Biochemist: The target is a DUF4116 domain-containing protein from Clostridioides difficile, or possibly one domain of it.

Its sequence: EAVRQNGLSLRYIKVQTEEICIEAVKRNGYALRFVKLDELSKEQFDEICIEAIHKSPCILQYIENQTEEMCLEAVRRDGKVLKDVENQTEKVCLEAINENPLSFYSIRLKEVKFSKKNLFKIYIKLIKYKLF

The starting minibinder, 94 residues long: SSLLEKIEEKIEEYPDDPEADFEETIKELIEIIKESKDPRELGKQALQVVAKKIIERYEDKEDIASLILKLIDLLLKYKNNPTVKQIIEAAKEL

The predicted pose of the binder on its target:
Amino acid sequence: EAVRQNGLSLRYIKVQTEEICIEAVKRNGYALRFVKLDELSKEQFDEICIEAIHKSPCILQYIENQTEEMCLEAVRRDGKVLKDVENQTEKVCLEAINENPLSFYSIRLKEVKFSKKNLFKIYIKLIKYKLF
Amino acid sequence: SSLLEKIEEKIEEYPDDPEADFEETIKELIEIIKESKDPRELGKQALQVVAKKIIERYEDKEDIASLILKLIDLLLKYKNNPTVKQIIEAAKEL
């Protein structure tokens, strides 16, 4: 109940269930920092992270073990979050660019292996975006 | 030789140093496109050729990105030029 009113009250909950954590992060994604990892399975924590990302995509920057699903969900909601993706794969980069072509400037080009065909498509899309 | 071949030759003449002055190359490409019976269609083809040649020439993707962004900036700089207007409109068809 208090968690539904103020997600940050999760800080004071001694027994954290997955449901309590989900309600907290739905209210305020930054409540994620108060989630006690030793009380949850990896699968439960990943689900809580996904819900935190749905609420606040930028919370991705505070997640140490980013899954591909977390990265995809984040960039689909806000392509500029690409700057906070630790493992920038071609798939994640393309999803970010589809959401927001300005995500291009967040790509660490030396780290991402783009096919030449996809790189050409990205540059054509950027040309169209910038000229219009 | 065709005007498209002239465009290919001009971009090949651009120095290997990606920081070399790209503006003269772009100005010359604009003049070649101006000579066409259909500057809009040649302009569309030129955008594709230039992007392809840059991507093929350089290994450093940041150098590639820099040159593509310089191309865009130069097109915007000369956007009031009638030939450049046709190139920009042709970009919509890509």
């Amino acid at each position: 109940e208090a968690v539904r009113q103020n997600g940050l009250s999760l800080r004071y909950i001694k027994v954290q269930t997955e449901e309590i954590c989900i309600e907290a992060v739905k209210r305020n994604g930054y409540a994620l920092r108060f989630v006690k990892l030793d009380e949850l399975s990896k699968e439960q924590f990943d689900e809580i992270c996904i819900e935190a990302i749905h609420k606040s995509p930028c919370i991705l920057q505070y997640i140490e073990n980013q899954t591909e699903e977390m990265c995809l969900e984040a960039v689909r909601r806000d392509g500029k979050v690409l700057k906070d993706v630790e493992n920038q794969t071609e798939k994640v980069c393309l999803e970010a660019i589809n959401e927001n072509p300005l995500s291009f400037y967040s790509i660490r080009l030396k780290e991402v292996k783009f096919s030449k065909k996809n790189l050409f498509k990205i540059y054509i899309k950027l040309i169209k975006y910038k000229l219009f | 030789s065709s005007l498209l071949e002239k465009i290919e030759e001009k971009i090949e003449e651009y120095p290997d140093d990606p920081e070399a002055d790209f503006e003269e190359t772009i100005k010359e490409l604009i003049e070649i496109i101006k000579e066409s019976k259909d500057p809009r269609e040649l302009g569309k083809q030129a955008l594709q050729v230039v992007a392809k040649k840059i991507i093929e020439r350089y290994e450093d993707k940041e150098d590639i990105a820099s040159l593509i962004l310089k191309l865009i900036d130069l097109l915007l700089k000369y956007k009031n030029n009638p030939t450049v207007k046709q190139i920009i409109e042709a970009a919509k068809e890509l």

Where does the binder sit?

Structural biologist: On the target's helical C-terminal region and adjoining loops, from F104 to F132, so residues numbered above 100 here are always the target's. All structures and binding effects are computed, not measured.

Biochemist: Is the E24→K variant a stronger binder than the starting design?

Structural biologist: Yes, predicted stronger, so it becomes the working design. Position 24, in helix 2, makes no lasting target contact with either charge. Binder K92 gains a backbone hydrogen bond to K128, but the contacts offer no direct explanation.

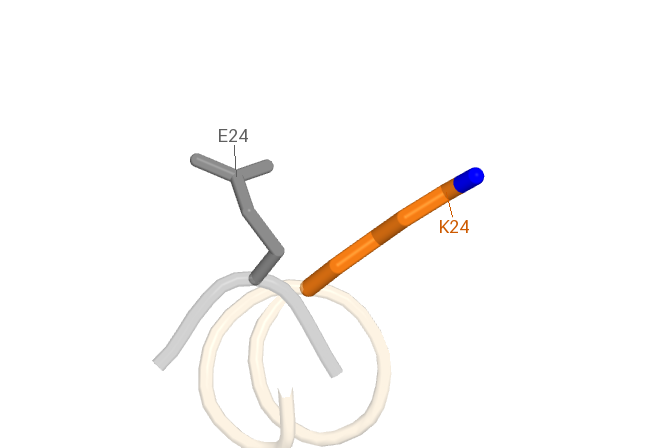
E24→K, with no target residue near enough to draw; close-ups show old side chains gray, new ones orange and target residues blue. The close-ups each come from a single predicted structure, whose polar contacts are dashed; a bond that most other predictions lack is treated as absent in the text.

Biochemist: Suppose I55→F, I64→V, I68→V and I72→L were present. Would it become a poorer binder?

Structural biologist: Yes, much poorer in the prediction, with no reliable placement. I55 in helix 3 lies against K116, L119, F120 and Y123, while the helix 4 isoleucines cover Y123, L126, I127 and K130 between them. The replacements are all hydrophobic, so shape probably matters.

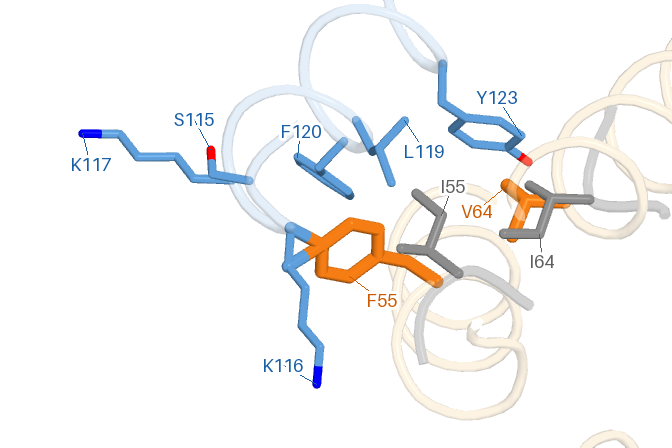
I55→F and I64→V near target K116, L119, F120 and Y123.

Biochemist: Could I55→E, E62→W, I68→F and L76→A give a tighter hold?

Structural biologist: No, a far looser one is predicted, and the pose is uncertain. Glutamate brings charge to I55's largely nonpolar patch, and alanine shortens the side chain meeting L131. Either could hurt, as could the larger rings at 62 and 68.

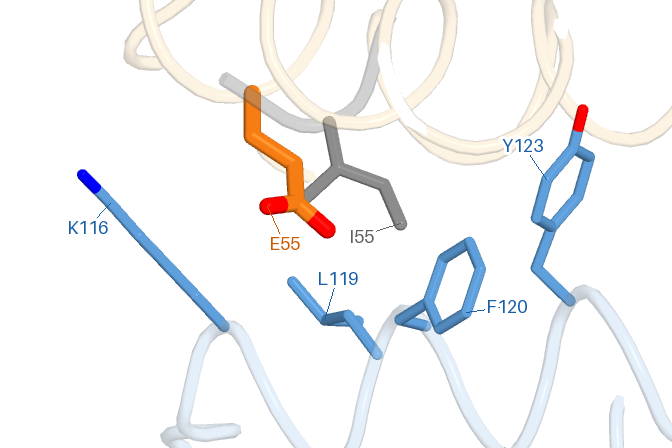
I55→E near target K116, L119, F120 and Y123.

Biochemist: Does the variant with L29→I, K52→M and K61→Y hold on more tightly?

Structural biologist: Seemingly not; its modelled grip stays similar, and the working design stands. Position 29 is off the interface, and M52 meets F120 as lysine did. Y61, in helix 4, keeps L109 and F114, adds L119 and hydrogen-bonds to the F114 backbone, while K92 loses its bond to K128.

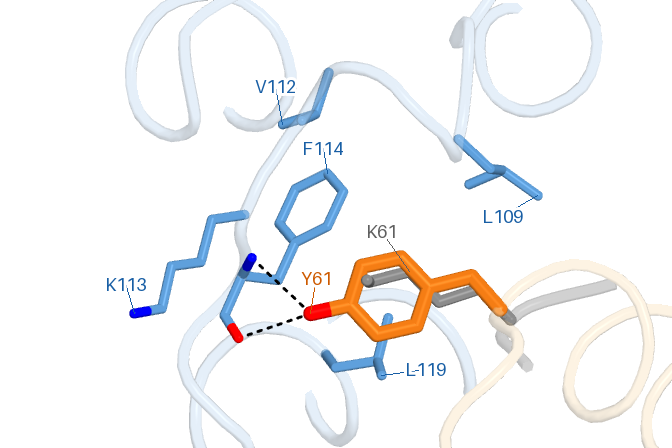
K61→Y near target L109, F114 and L119.

Biochemist: If K61→I, I72→W and A91→Y were made, would it lose grip?

Structural biologist: Yes, its predicted grip loosens greatly, leaving no dependable pose. I72 fits against L126, I127 and K130, and A91 in helix 5 only grazes the target's end. Big rings may crowd these spots, though the change at 61 could also contribute.

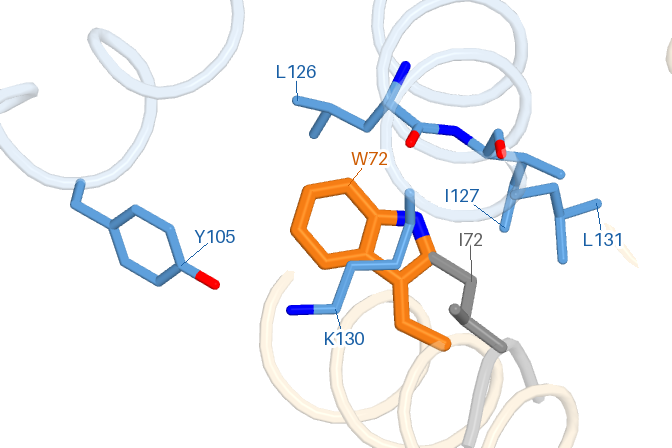
I72→W near target L126, I127 and K130.

Biochemist: Would I72→A likely compromise the hold?

Structural biologist: Unlikely; the computed hold stays about the same. Alanine gives up L126 and I127 but keeps K130. New contacts may compensate, including a salt bridge from binder D73 to K130. The working design keeps isoleucine, though its bulk appears dispensable.

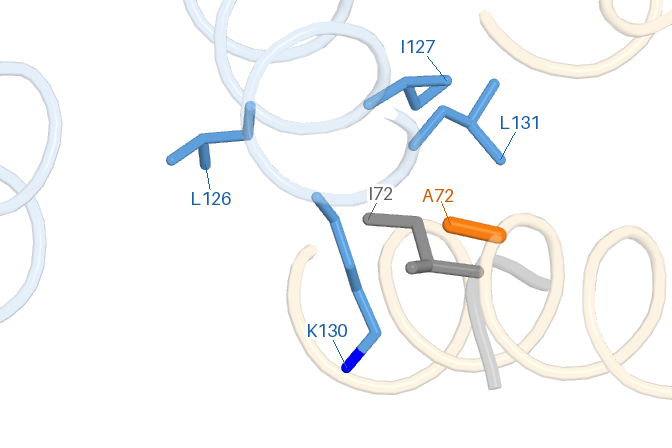
I72→A near target L126, I127 and K130.

Biochemist: Is the variant with I55→L, L75→M and K92→Q a stronger binder?

Structural biologist: No, it is predicted far weaker, without a trustworthy pose. L75 normally meets L131, and K92 meets F132. Leucine at 55 branches differently from isoleucine and might fit poorly beside L119 and F120, but this round cannot single it out.

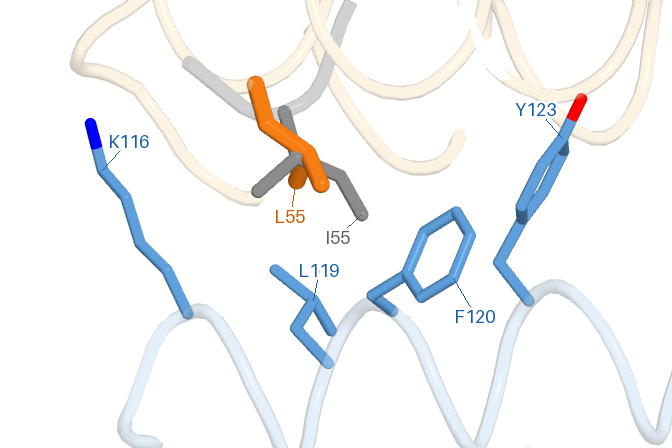
I55→L near target K116, L119, F120 and Y123.

Biochemist: Suppose we had K52→E, E56→K, A65→Q and L75→A. A poorer binder?

Structural biologist: Yes, much poorer by prediction, with no settled placement. Glutamine may be too large for A65's spot by F104 and Y123. The round also shortens the side chain at L131 and puts positive charge near target K116.

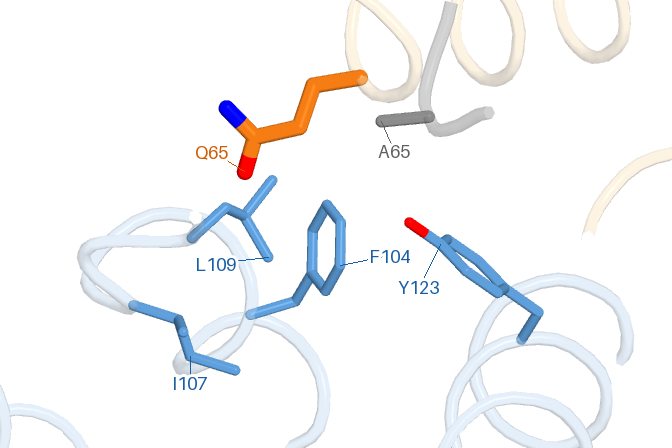
A65→Q, overlaid on the earlier design's pose, near target F104, L109 and Y123.

Biochemist: Could P15→L, Q48→M and K61→Q tighten the hold?

Structural biologist: Yes, a much tighter hold is predicted, and all three enter the working design. Where K61 rested against L109 and F114, Q61 hydrogen-bonds to the backbone of L109, V112 and F114 and touches L109 and K113. Its amide can both donate and accept, which suits an exposed loop backbone. M48 offers F120 a greasier partner, and binder Y58 gains a backbone bond to K116. L15, in helix 1, is off the interface. Q61 looks important, but the credit is shared.

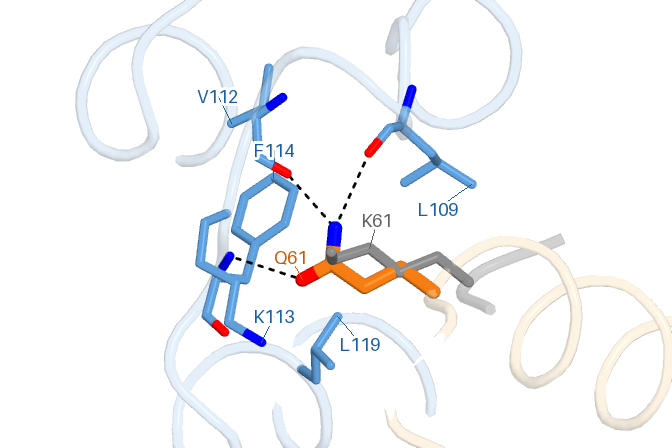
K61→Q near target L109, V112, K113 and F114.

Biochemist: With K52→W, I68→Y, A91→D and K92→Q, does it hold on more tightly?

Structural biologist: Seemingly not; the modelled grip loosens sharply. W52 still meets F120, D91 stays marginal, and Q92 trades F132 for a backbone bond to K128. Y68 keeps Y123 but loses I127. Binder I55 loses L119 and Y123, and I64 loses Y123, suggesting that added bulk disturbs the central packing.

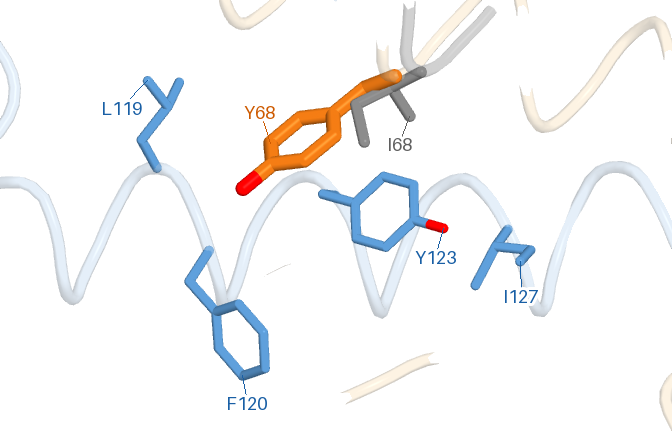
I68→Y near target Y123 and I127.

Biochemist: If only I64→L were made, would it lose grip?

Structural biologist: Yes, its predicted grip loosens. Leucine still touches Y123, but binder I55 and Y58 lose their backbone bonds to K116, and Q61 loses K113, despite gains elsewhere. The different branching probably nudges its neighbours out of position.

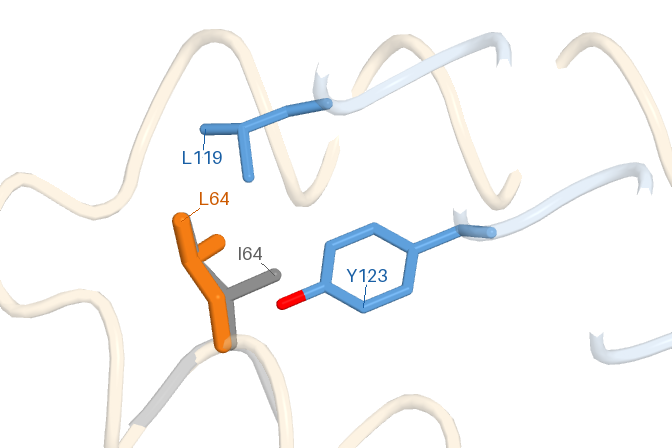
I64→L near target L119 and Y123.

Biochemist: Would E59→V, Q61→N and L69→M compromise the hold?

Structural biologist: Yes, severely, according to the prediction. N61 still bonds to the L109 and V112 backbone but loses F114 and K113, plausibly because it is one carbon shorter. V59, in a loop, drops a faint contact with K113, while M69 still meets Y105.

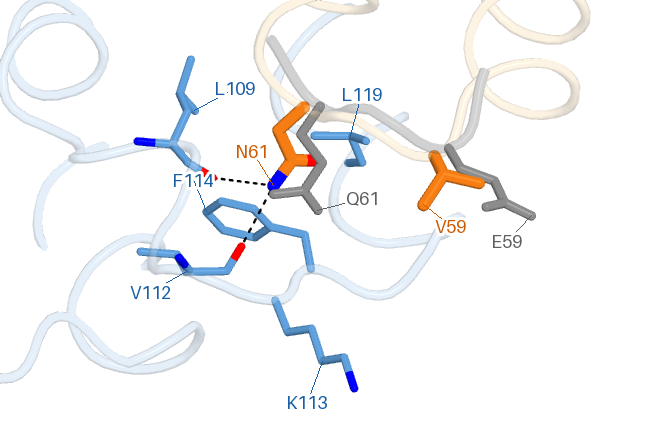
Q61→N and E59→V near target L109, V112, K113 and F114.

Biochemist: Is the variant with M48→V, A51→K and Q61→D a stronger binder?

Structural biologist: No, far weaker as computed, with no credible pose. Aspartate is short and cannot donate hydrogen bonds to backbone carbonyls as glutamine can. Valine shortens the reach toward F120, and lysine adds bulk and charge beside that ring.

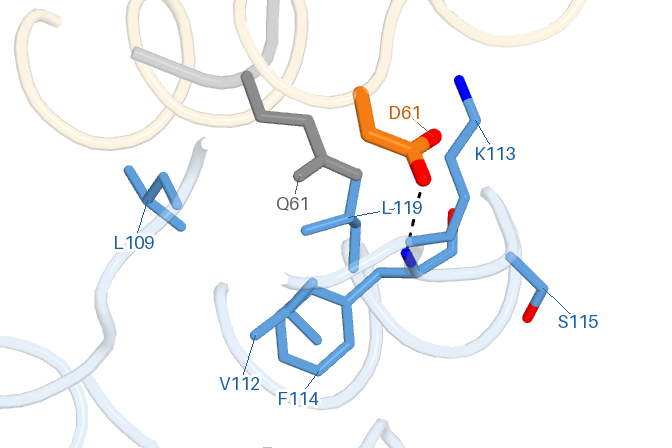
Q61→D near target L109, V112 and F114.

Biochemist: Suppose E41→A, M48→E, Q61→E and I88→L were present. Would binding be poorer?

Structural biologist: Yes, much poorer in the prediction, which again leaves the pose unresolved. E61 has glutamine's length but lacks its donor group, and E48 puts charge beside F120. Both are plausible causes. Position 41 had no regular contact, and 88, by L131, stays hydrophobic.

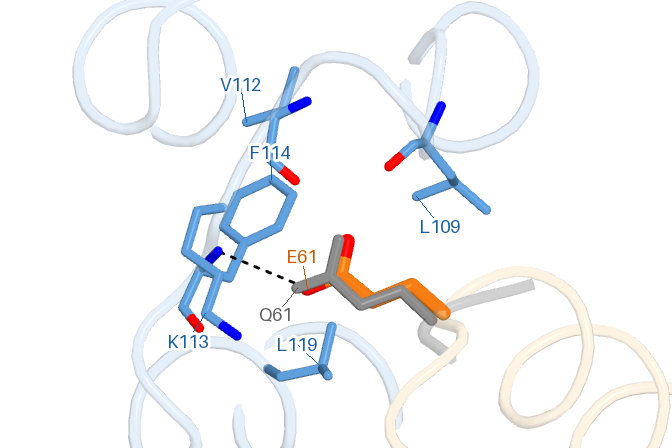
Q61→E near target L109, V112 and F114.

Biochemist: Could D17→N, A51→T, K53→S and I88→Q give a tighter hold?

Structural biologist: Yes, a tighter one is predicted, and the working design takes all four. T51 keeps F120 and reaches I124, perhaps filling space that alanine left. Binder L47 gains I127 and L69 gains F104, although Q88 only brushes L131. Positions 17 and 53 are off the interface, and no change is isolated.

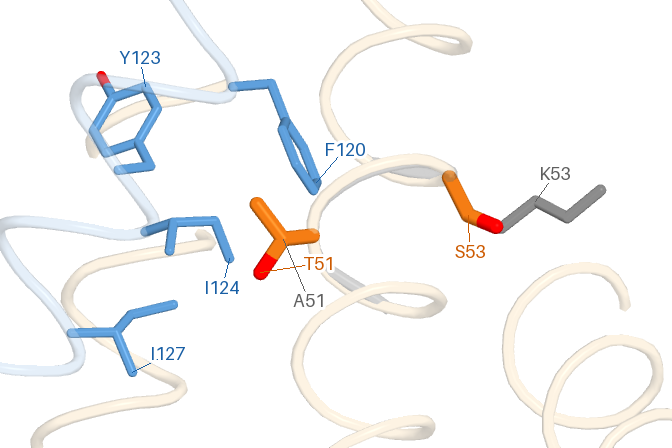
A51→T and K53→S with target F120, Y123, I124 and I127.

Biochemist: Does the I55→V variant hold on more tightly?

Structural biologist: Seemingly not; its modelled grip stays similar, so isoleucine remains. Valine keeps K116, including the backbone bond, and L119, but loses F120 and Y123, while T51 picks up I127. A smaller beta-branched residue appears tolerable here.

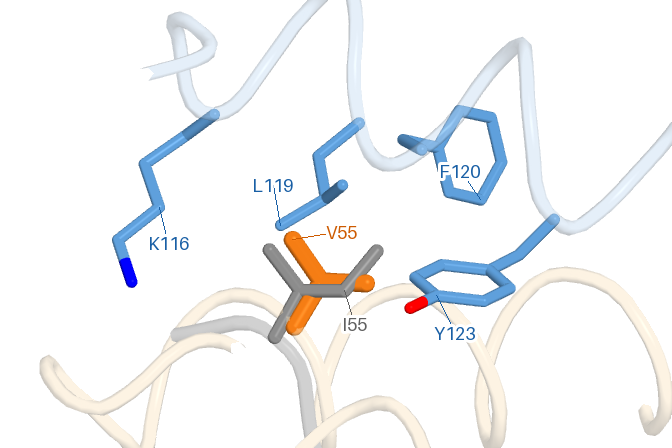
I55→V near target K116, L119, F120 and Y123.

Biochemist: If M48→Y, E56→W and I64→F were made, would it lose grip?

Structural biologist: Yes, a large loss is predicted. Yet Y48 adds I124, W56 settles against K116, and F64 adds L119, with only Q61's contact with K113 lost. The contacts don't explain this result, and more of them need not mean a better fit.

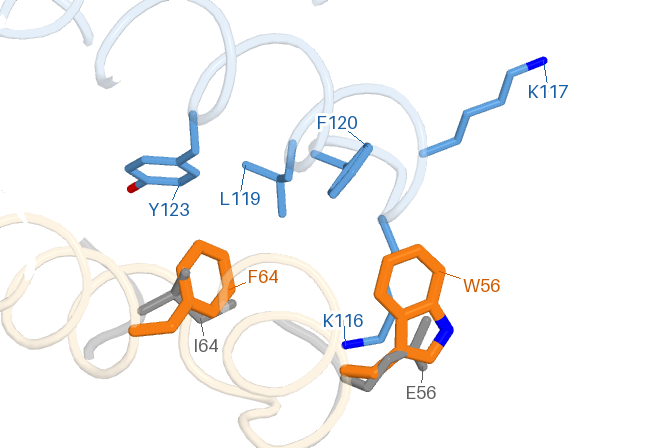
I64→F and E56→W near target K116, L119 and Y123.

Biochemist: Would L75→K likely compromise the hold?

Structural biologist: Yes, the prediction is weaker. Lysine still touches L131, but binder L76 and A91 both lose it. A flexible, charged side chain probably loosens this hydrophobic cluster, so leucine stays.

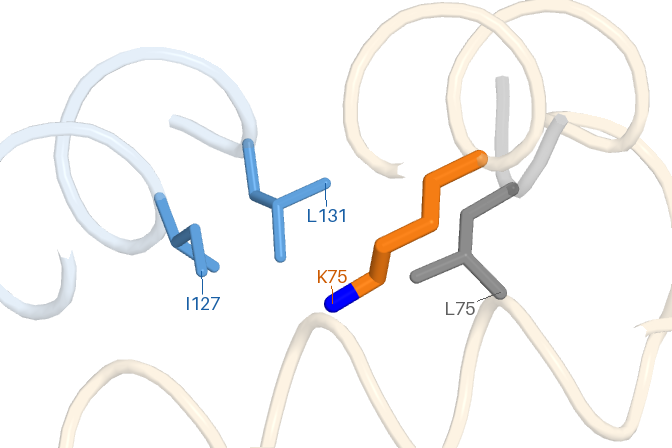
L75→K near target I127 and L131.

Biochemist: Which design is best overall?

Structural biologist: The one combining E24→K, P15→L, Q48→M, K61→Q, D17→N, A51→T, K53→S and I88→Q. It is predicted to bind far better than the start, with a confidently modelled interface.

Its sequence: SSLLEKIEEKIEEYLDNPEADFEKTIKELIEIIKESKDPRELGKQALMVVTKSIIERYEDQEDIASLILKLIDLLLKYKNNPTVKQIQEAAKEL

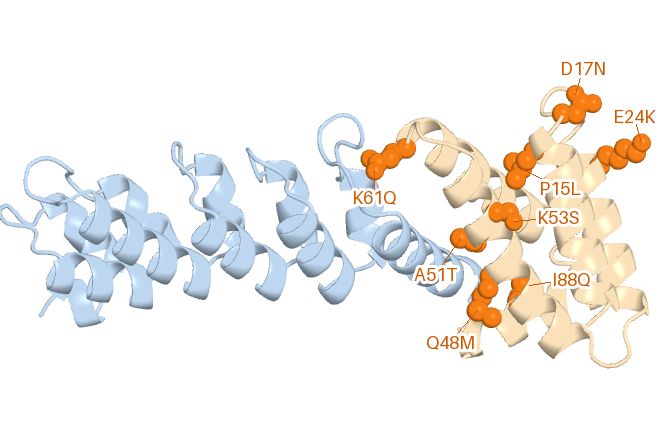
The whole final complex, target pale blue and binder pale orange, with side chains that differ from the start as orange spheres.

Biochemist: So what does this target want from a binder?

Structural biologist: The predictions favor closely fitted, mostly aliphatic side chains along its exposed helix: M48 and T51 at F120, isoleucine or valine at 55 by K116 and L119, I64 and I68 at Y123, and leucines at 75 and 76 around L131. Position 72 tolerates alanine. For the target's loop, they favor glutamine at 61, a neutral amide long enough to bond to the backbone from L109 to F114.

They disfavor leucine at 64 and lysine at 75, each tested alone. Less certainly, since these came in groups, they argue against shorter or acidic residues at 61, charges at 48, 51 or 55, and large aromatic rings at 55, 64, 68 or 72.